Client: What is the target, and where does the binder sit?

Consultant: It is heat shock protein 70, a molecular chaperone, from flowering plants; this sequence may be just one domain. The site is mostly helical, with hydrophobic patches lying beside acidic side chains.

Client: The target sequence is: MKPKLIALHPANVIELEAEEFAEEDTKVKKKIDACKILEAYVYNMKNQVNNKDNLADKLEADEKEKIETAVKEAVEWLDDNQSAKKEDYEEKLKEVKATRNPIITIVYHRSGGAPGGAADGGDEDDSNDEL

The starting minibinder, of 69 residues, is: SKLEEKIRKERLERMERRLEGLSDEELREVLTIYRERLLPRKIKYAPTEEEMKELVKKILERRRAARNQ

Co-folded model of the target and the binder:
């Protein structure tokens, strides 16, 4: 509905806005969900790096620096891209995972995981659920 | 989240622009209509009733100030 169909009456104003908000809600929810997933991932990654019961004592200095740099860059990106598309949040998440996941694999092998290889790496979609 | 805050702010600004087209009498009516027609639809990130009250108050005060100069 375009404004030309609306008389300037309070009921018409409210109905017009209600219709517009309802039409937008699905895309807005998907965008917000993608943003929240990225935010949670970055925040959890930051906490893992600094937690002695998780990664803090298991990372080499260069590995920790790479993760901390990725966290800093992701936080700055979120601050600079407050109107990004859903797909942009998802692409950024993939980028951050691409930095973190190889390091997690190395740490797993270094900590005496499965000596026969990276058996844990076979199902990567849910690899961060226990965090 | 910052994105949620931005969306709420944009929707509030959009509502303010719509309300500015109403007369003072219509602005006094609009809060009842909003409560009865829009709030029950439970639209996410729509202005709250309190935010609507503040918008109406802001517009009426601005108009009163312009008339009294």
């Amino acid at each position: 509905m375009k404004p030309k169909l609306i008389a300037l009456h309070p009921a018409n104003v409210i109905e017009l806005e209600a219709e517009e908000f309802a039409e937008e809600d699905t895309k807005v929810k998907k965008k917000i969900d993608a943003c929240k997933i990225l935010e949670a991932y970055v925040y959890n990654m930051k906490n893992q790096v600094n937690n002695k019961d998780n990664l803090a004592d298991k990372l080499e200095a260069d590995e920790k620096e790479k993760i901390e740099t990725a966290v800093k860059e992701a936080v700055e990106w979120l601050d600079d891209n407050q109107s990004a598309k859903k797909e942009d949040y998802e692409e950024k998440l993939k980028e951050v995972k691409a930095t973190r996941n190889p390091i997690i694999t190395i740490v797993y092998h270094r900590s005496g995981g499965a000596p026969g290889g990276a058996a844990d790496g076979g199902d990567e979609d849910d690899s961060n659920d226990e965090l | 989240s910052k994105l949620e805050e931005k969306i709420r702010k944009e929707r509030l600004e959009r509502m303010e622009r719509r309300l500015e087209g109403l007369s003072d009498e219509e602005l006094r009516e609009v809060l009842t209509i909003y409560r009865e027609r829009l709030l029950p639809r439970k639209i996410k990130y729509a202005p709250t009733e309190e935010e609507m009250k503040e918008l109406v108050k802001k517009i009426l005060e601005r108009r009163r100030a312009a008339r009294n100069q």

How do they meet?

Consultant: Every structure and binding effect here is inferred by computation, not observed. The binder's first helix runs along the target's Ile32, Val28 and Phe21 and offers arginines to Glu17, Glu20, Glu24 and Asp25. Its second helix covers Pro10, Ile14 and Ala18, and the following loop rests on Phe21. Swaps always name binder residues, and each design is compared with the reference, the best so far.

Client: What does Glu26Gln + Leu39Ile + Ile43Arg do?

Consultant: The modelled interface improves, making this the reference. In the loop, Ile43 lay against the target's Ala18 and Phe21; Arg43 touches Phe21 and Ala22 and forms a salt bridge with Asp25. Arginine suits such a border, with a greasy stem and a charged tip. In the second helix, Gln26 keeps the contact with target Pro10 and adds a hydrogen bond to Leu8's backbone, while position 39 has no lasting contact either way. Either new polar link could contribute.

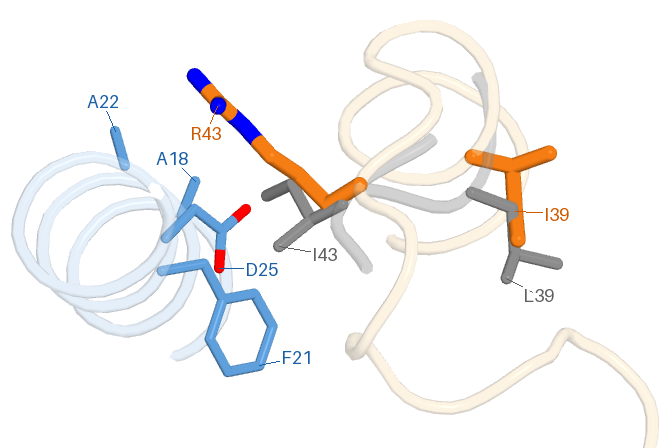
Ile43Arg and Leu39Ile near target Ala18, Phe21, Ala22 and Asp25, with old side chains gray, new ones orange and target residues blue. Throughout, dashed lines are the polar contacts of just the one model drawn; the text counts only contacts that most of the models share.

Client: And Leu3Val + Ile33Leu + Ile59Leu?

Consultant: Predicted affinity rises, so all three carry forward. In the first helix, the shorter Val3 keeps target Cys35 and trades Lys31 and Ile32 for Gln82. Leu33, in the second, stays on Pro10 and Ala11 but leaves Ile14. Position 59, in the third, remains off the interface. Binder Glu10 also gains a hydrogen bond to target Ser83, so the benefit may come from a subtle reseating.

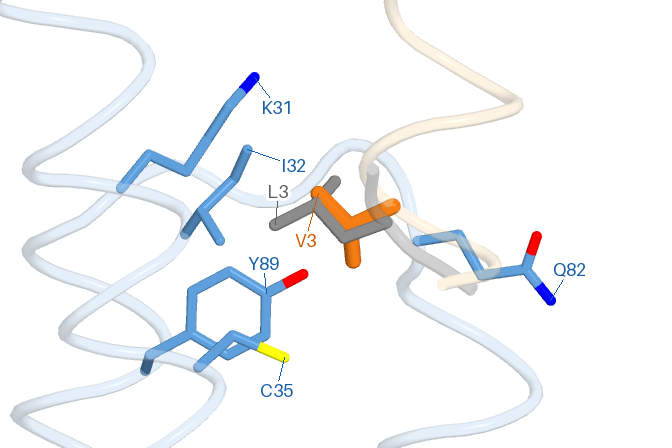
Leu3Val beside target Lys31, Ile32, Cys35, Gln82 and Tyr89.

Client: What about Glu4Asp + Leu22Phe + Val30Lys?

Consultant: It is far less likely to bind, by the model, which cannot place it reliably. In the reference, Glu4 touches target Ile32, the loop residue Leu22 touches Leu8, and Val30 touches Pro10. Putting a charged lysine against that nonpolar proline may be costly, but there are no dependable new contacts to check.

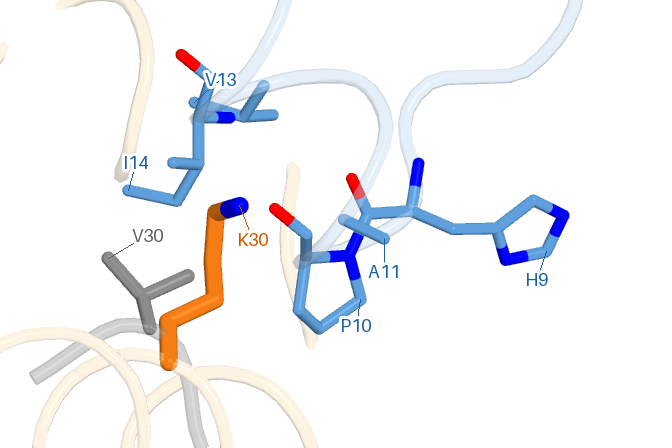
Val30Lys, laid onto the earlier design's pose, near target His9, Pro10, Ala11, Val13 and Ile14.

Client: How does Arg11Lys + Leu22Tyr + Arg37Phe fare?

Consultant: Predicted affinity falls steeply, and no trustworthy arrangement emerges. The first helix's Arg11 lay on target Phe21 while pairing with Glu24 and Asp25. Lysine keeps the charge but lacks the broad tip that can span neighboring acids. That is one possible cause; Tyr22 also adds bulk and a hydroxyl where leucine met target Leu8, and Phe37 replaces an arginine that only grazed Ala11 and Ile14.

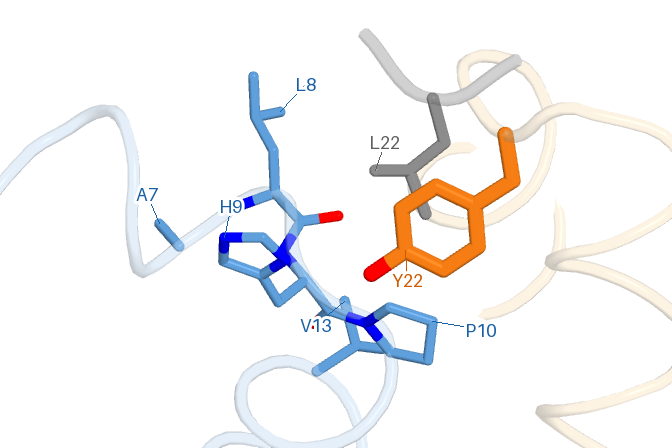
Leu22Tyr near target Ala7, Leu8, His9, Pro10 and Val13.

Client: What happens with Ile7Val + Leu22Phe?

Consultant: This pair is expected to enhance affinity and becomes the reference. Leu22 reached only target Leu8, whereas Phe22 spreads across Leu8, His9, Pro10 and Val13, as a flat ring can on a largely nonpolar patch. In the first helix, Val7 keeps Val28 and releases Ile32, which binder Val3 picks up. The ring is a plausible contributor, though not isolated. Its earlier poor showing may reflect the accompanying Asp4 or Lys30.

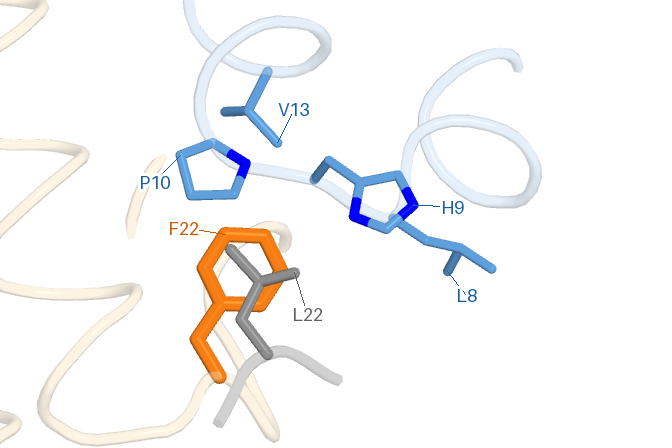
Leu22Phe with target Leu8, His9, Pro10 and Val13.

Client: And Arg11Leu + Phe22Leu + Tyr45Phe?

Consultant: The modelled interface deteriorates sharply. Leu11 still touches target Phe21 and Glu24 but cannot form arginine's salt bridges. Leu22 keeps Leu8 and Val13 while losing His9 and Pro10. In the later loop, Phe45 holds Asp25 and Val28 but drops tyrosine's contacts with Lys29 and Ile32. Charge pairing and coverage shrink together, so the blame cannot be divided.

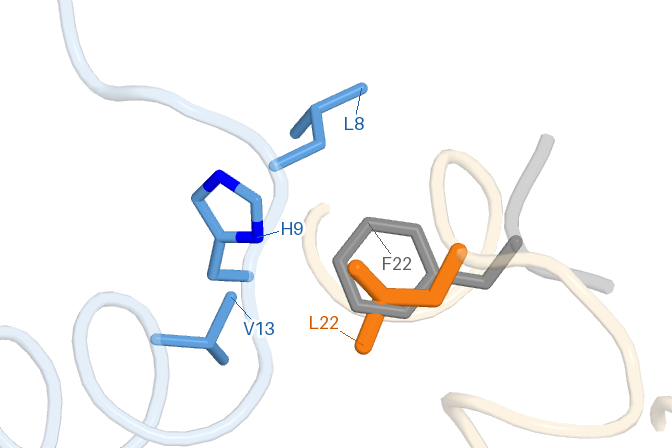
Phe22Leu near target Leu8, His9 and Val13, with the old binder laid onto the new pose.

Client: What comes of Lys2Arg + Val3Leu + Arg43His?

Consultant: Predicted affinity falls. At the binder's tip, Arg2 preserves the salt bridge to target Asp79 but leaves Gln82, as does Leu3, which gains Lys31 and Tyr89. His43 touches Ala18, Phe21 and Ala22, but this shorter, mostly neutral residue loses the Asp25 bridge. Binder Leu38 also slips off the target. Those losses may outweigh the added packing.

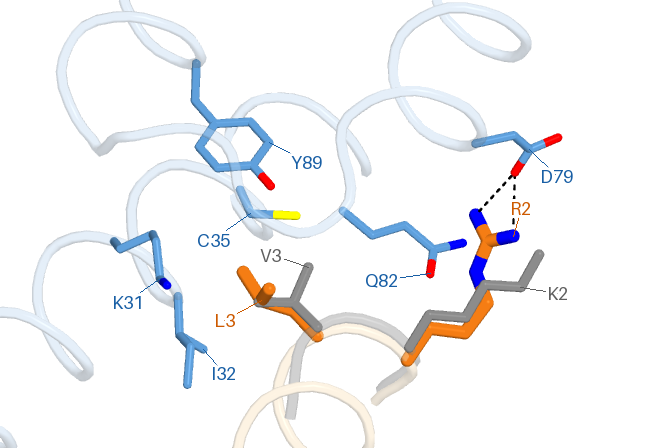
Val3Leu and Lys2Arg among target Lys31, Ile32, Cys35, Asp79, Gln82 and Tyr89.

Client: How about Arg14Tyr + Arg43Tyr + Pro47Ile?

Consultant: That is expected to reduce affinity greatly. Arg14, in the first helix, paired with target Glu17, Glu20 and Glu24; Tyr14 hydrogen-bonds to Glu17 and leans on Phe21. Tyr43 touches Ala22 and Asp25 without a salt bridge, and in the same loop Ile47 merely brushes the Phe21 that proline rested on. Neutral rings seem poor substitutes for positive charges on this acidic face.

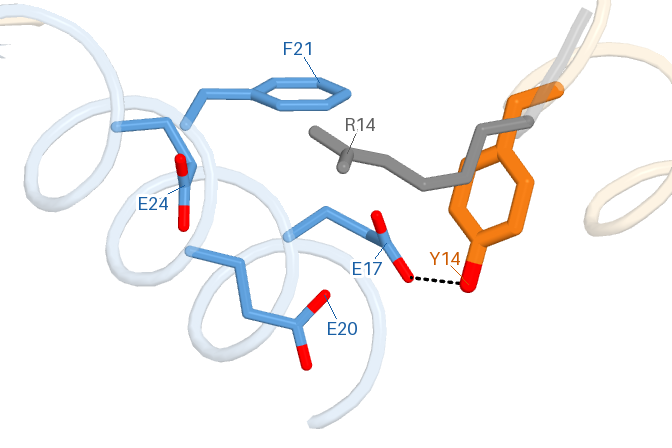
Arg14Tyr with target Glu17, Glu20, Phe21 and Glu24.

Client: And Arg14Val + Arg18Glu + Val30Ile?

Consultant: The model finds it much less likely to bind and settles on no credible placement. Val14 removes charge from the acidic cluster, while Glu18, a helical turn along, puts negative charge where arginine paired with target Glu17 and Glu20. Repulsion is a likelier explanation than the modest enlargement of residue 30 beside target Pro10.

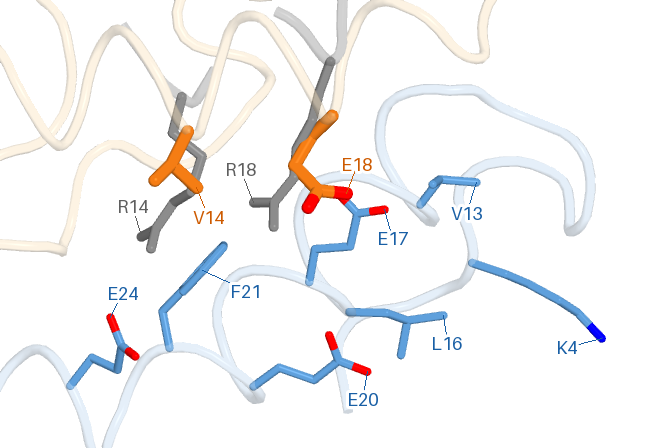
Arg18Glu and Arg14Val near target Lys4, Val13, Leu16, Glu17, Glu20, Phe21 and Glu24.

Client: What does Met15Tyr + Leu38Lys give?

Consultant: A large fall in predicted affinity, with the binder's position left uncertain. Leu38, in the second helix, covered the target's Ile14, Ala18 and Phe21, a hydrophobic surface that probably disfavors lysine's charge. Tyr15 may also fit badly where the first helix's flexible methionine lay along target Glu17.

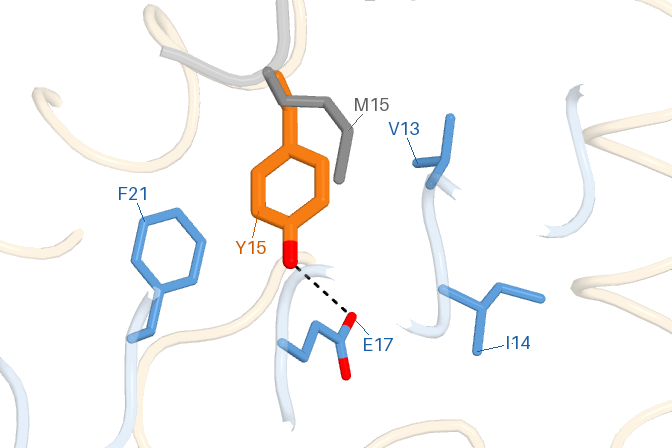
Met15Tyr near target Val13, Ile14, Glu17 and Phe21.

Client: What about Lys6Leu + Glu10Leu + Val30Ala?

Consultant: The modelled interface deteriorates badly. On the first helix, Lys6 touched target Gln82 and Ser83, and Glu10 hydrogen-bonded to Ser83; neither leucine maintains a contact. Ala30 only skims Pro10 and Ile14, where valine sat against Pro10. The target's polar loop appears to prefer polar partners, although the smaller residue 30 may matter too.

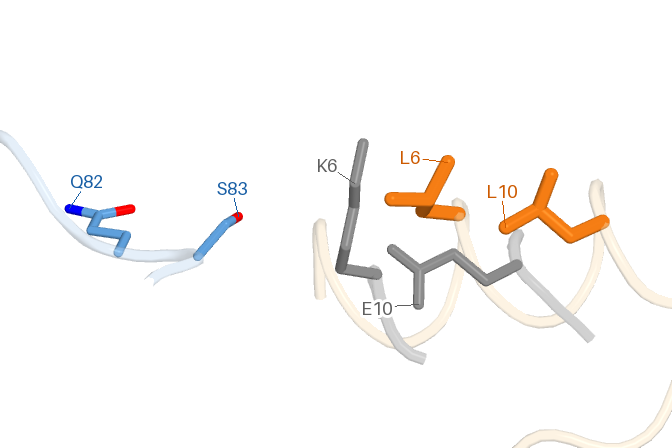
Lys6Leu and Glu10Leu opposite target Gln82 and Ser83.

Client: And Lys6Glu + Leu38Phe + Ala46Val?

Consultant: Predicted affinity drops a long way. Glu6 keeps target Gln82 but loses Ser83, and Phe38 keeps Ala18 and Phe21 but loses Ile14. The loop's Val46 touches Phe21, as alanine did. Binder Arg41 also loses its salt bridge to target Glu15. Extra bulk around Phe21 may disturb the fit, but the contact changes only partly explain so large a decline.

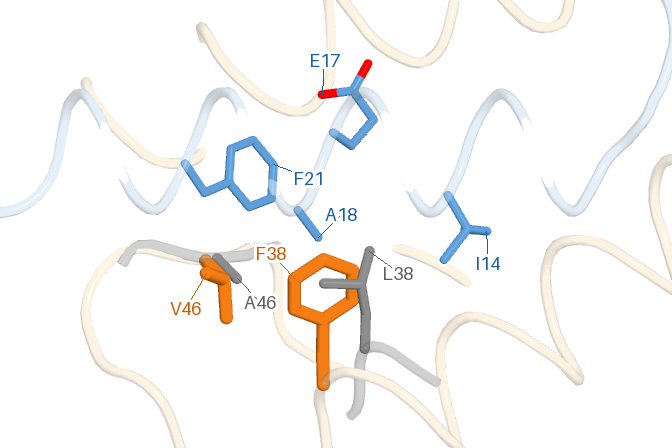
Leu38Phe and Ala46Val near target Ile14, Glu17, Ala18 and Phe21.

Client: How does Arg14His + Leu38Trp compare?

Consultant: By the model, binding becomes far less likely. His14 hydrogen-bonds to target Glu17 and Glu20 in place of arginine's salt bridges, and no longer reaches Glu24. Trp38 fails to settle on leucine's patch, perhaps being too large, and binder Ile39 takes over Ile14 and Ala18. The bridges from binder Arg41 and Arg43 also disappear.

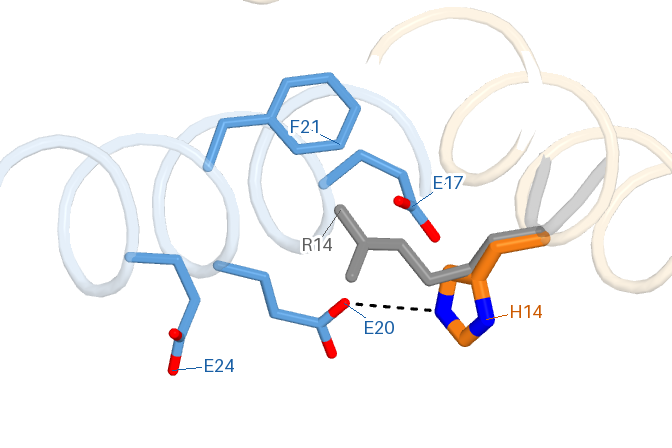
Arg14His with target Glu17, Glu20, Phe21 and Glu24.

Client: What of Val3Leu + Leu38Val + Arg43His?

Consultant: The combination is expected to reduce affinity. Leu3 trades target Gln82 for Lys31, His43 again lacks the Asp25 bridge, and Val38 retains only Phe21, apparently too short to cover Ile14 and Ala18 as well. Both designs containing Leu3 and His43 lose ground, but neither separates their effects.

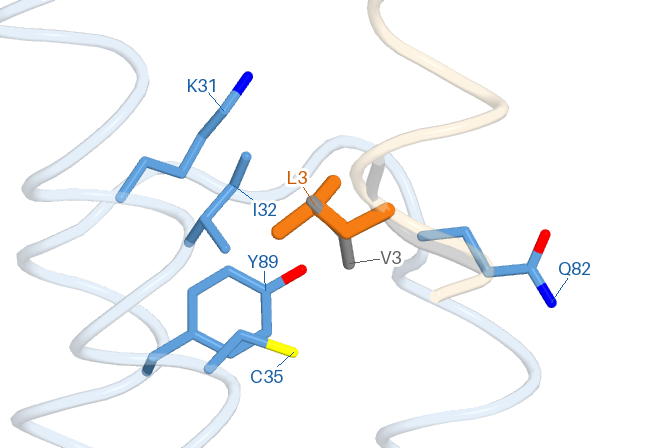
Val3Leu beside target Lys31, Ile32, Cys35, Gln82 and Tyr89.

Client: And Lys6Thr + Met15Lys + Ala46Ile?

Consultant: The modelled interface deteriorates greatly. Lys15 adds a salt bridge to the target Glu17 that methionine simply touched, but the binder shifts and its Arg14 loses that same partner. The short Thr6 hardly reaches Gln82 and Ser83, binder Glu10 loses its hydrogen bond, and Ile46 stays on Phe21. A new charge pair may just displace an existing one.

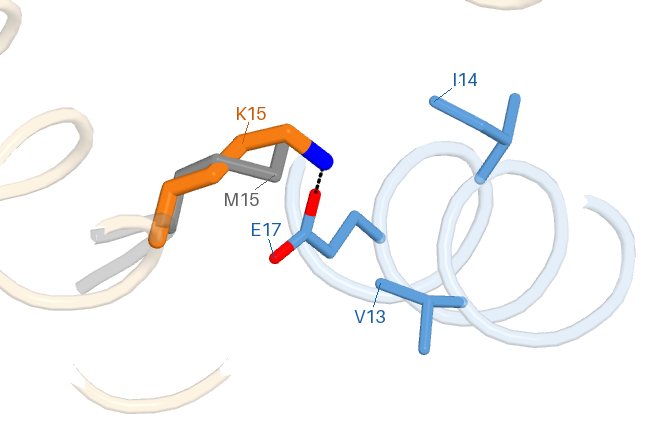
Met15Lys near target Val13, Ile14 and Glu17.

Client: What does Arg11Lys + Phe22Leu do?

Consultant: Predicted affinity falls heavily, and the model offers no dependable complex. The swaps replace both the arginine spanning target Glu24 and Asp25 and the ring covering Leu8, His9, Pro10 and Val13. Earlier references tolerated Leu22, which points toward Lys11, but every swap at position 11 comes with one at 22.

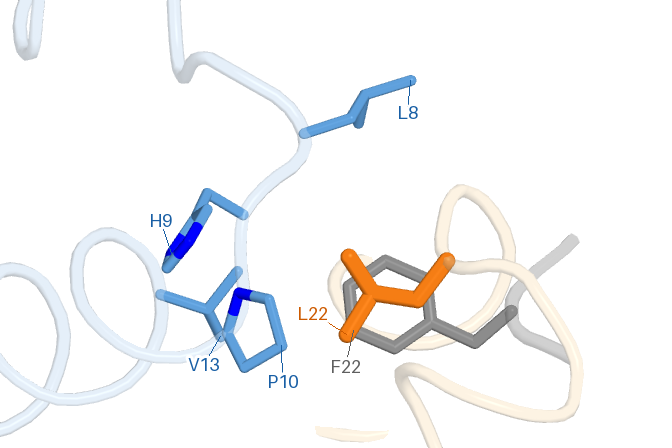
Phe22Leu with target Leu8, His9, Pro10 and Val13.

Client: Which design is best overall?

Consultant: The reference carrying Leu3Val + Ile7Val + Leu22Phe + Glu26Gln + Ile33Leu + Leu39Ile + Ile43Arg + Ile59Leu. It has a confidently modelled interface and is predicted to be far more likely to bind than the start.

Its sequence is: SKVEEKVRKERLERMERRLEGFSDEQLREVLTLYRERLIPRKRKYAPTEEEMKELVKKLLERRRAARNQ

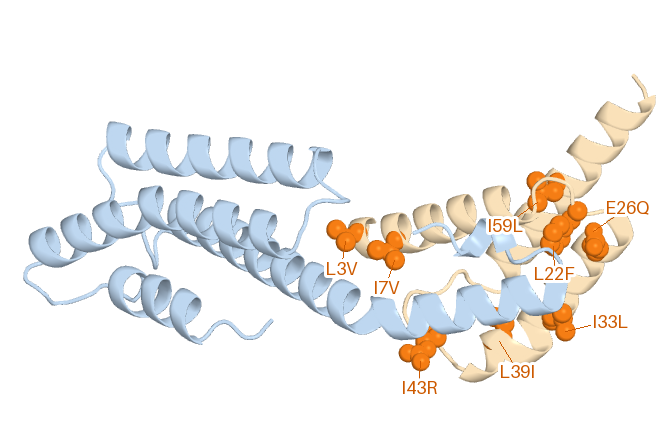
The whole final complex, target pale blue and binder pale orange, with side chains that differ from the start as orange spheres.

Client: So what does this target want from a binder?

Consultant: Allowing that swaps always came in groups, the predictions favor arginines at binder positions 11, 14, 18, 41 and 43, facing the target's acids from Glu15 to Asp25. Around them they favor well-sized hydrophobic residues: Phe22 over target Leu8 to Val13, Val30 and Leu33 on Pro10, Leu38 across Ile14, Ala18 and Phe21, and compact Ala46 and Pro47 on Phe21. Binder Val3, Val7 and Tyr45 cover the target's Val28 to Cys35 stretch, while polar Lys2, Lys6 and Glu10 meet Asp79, Gln82 and Ser83.

They disfavor neutralizing or reversing the arginines, substituting lysine at 11, placing charge on the hydrophobic patches, putting leucines opposite the polar loop, and making residue 38 larger or smaller.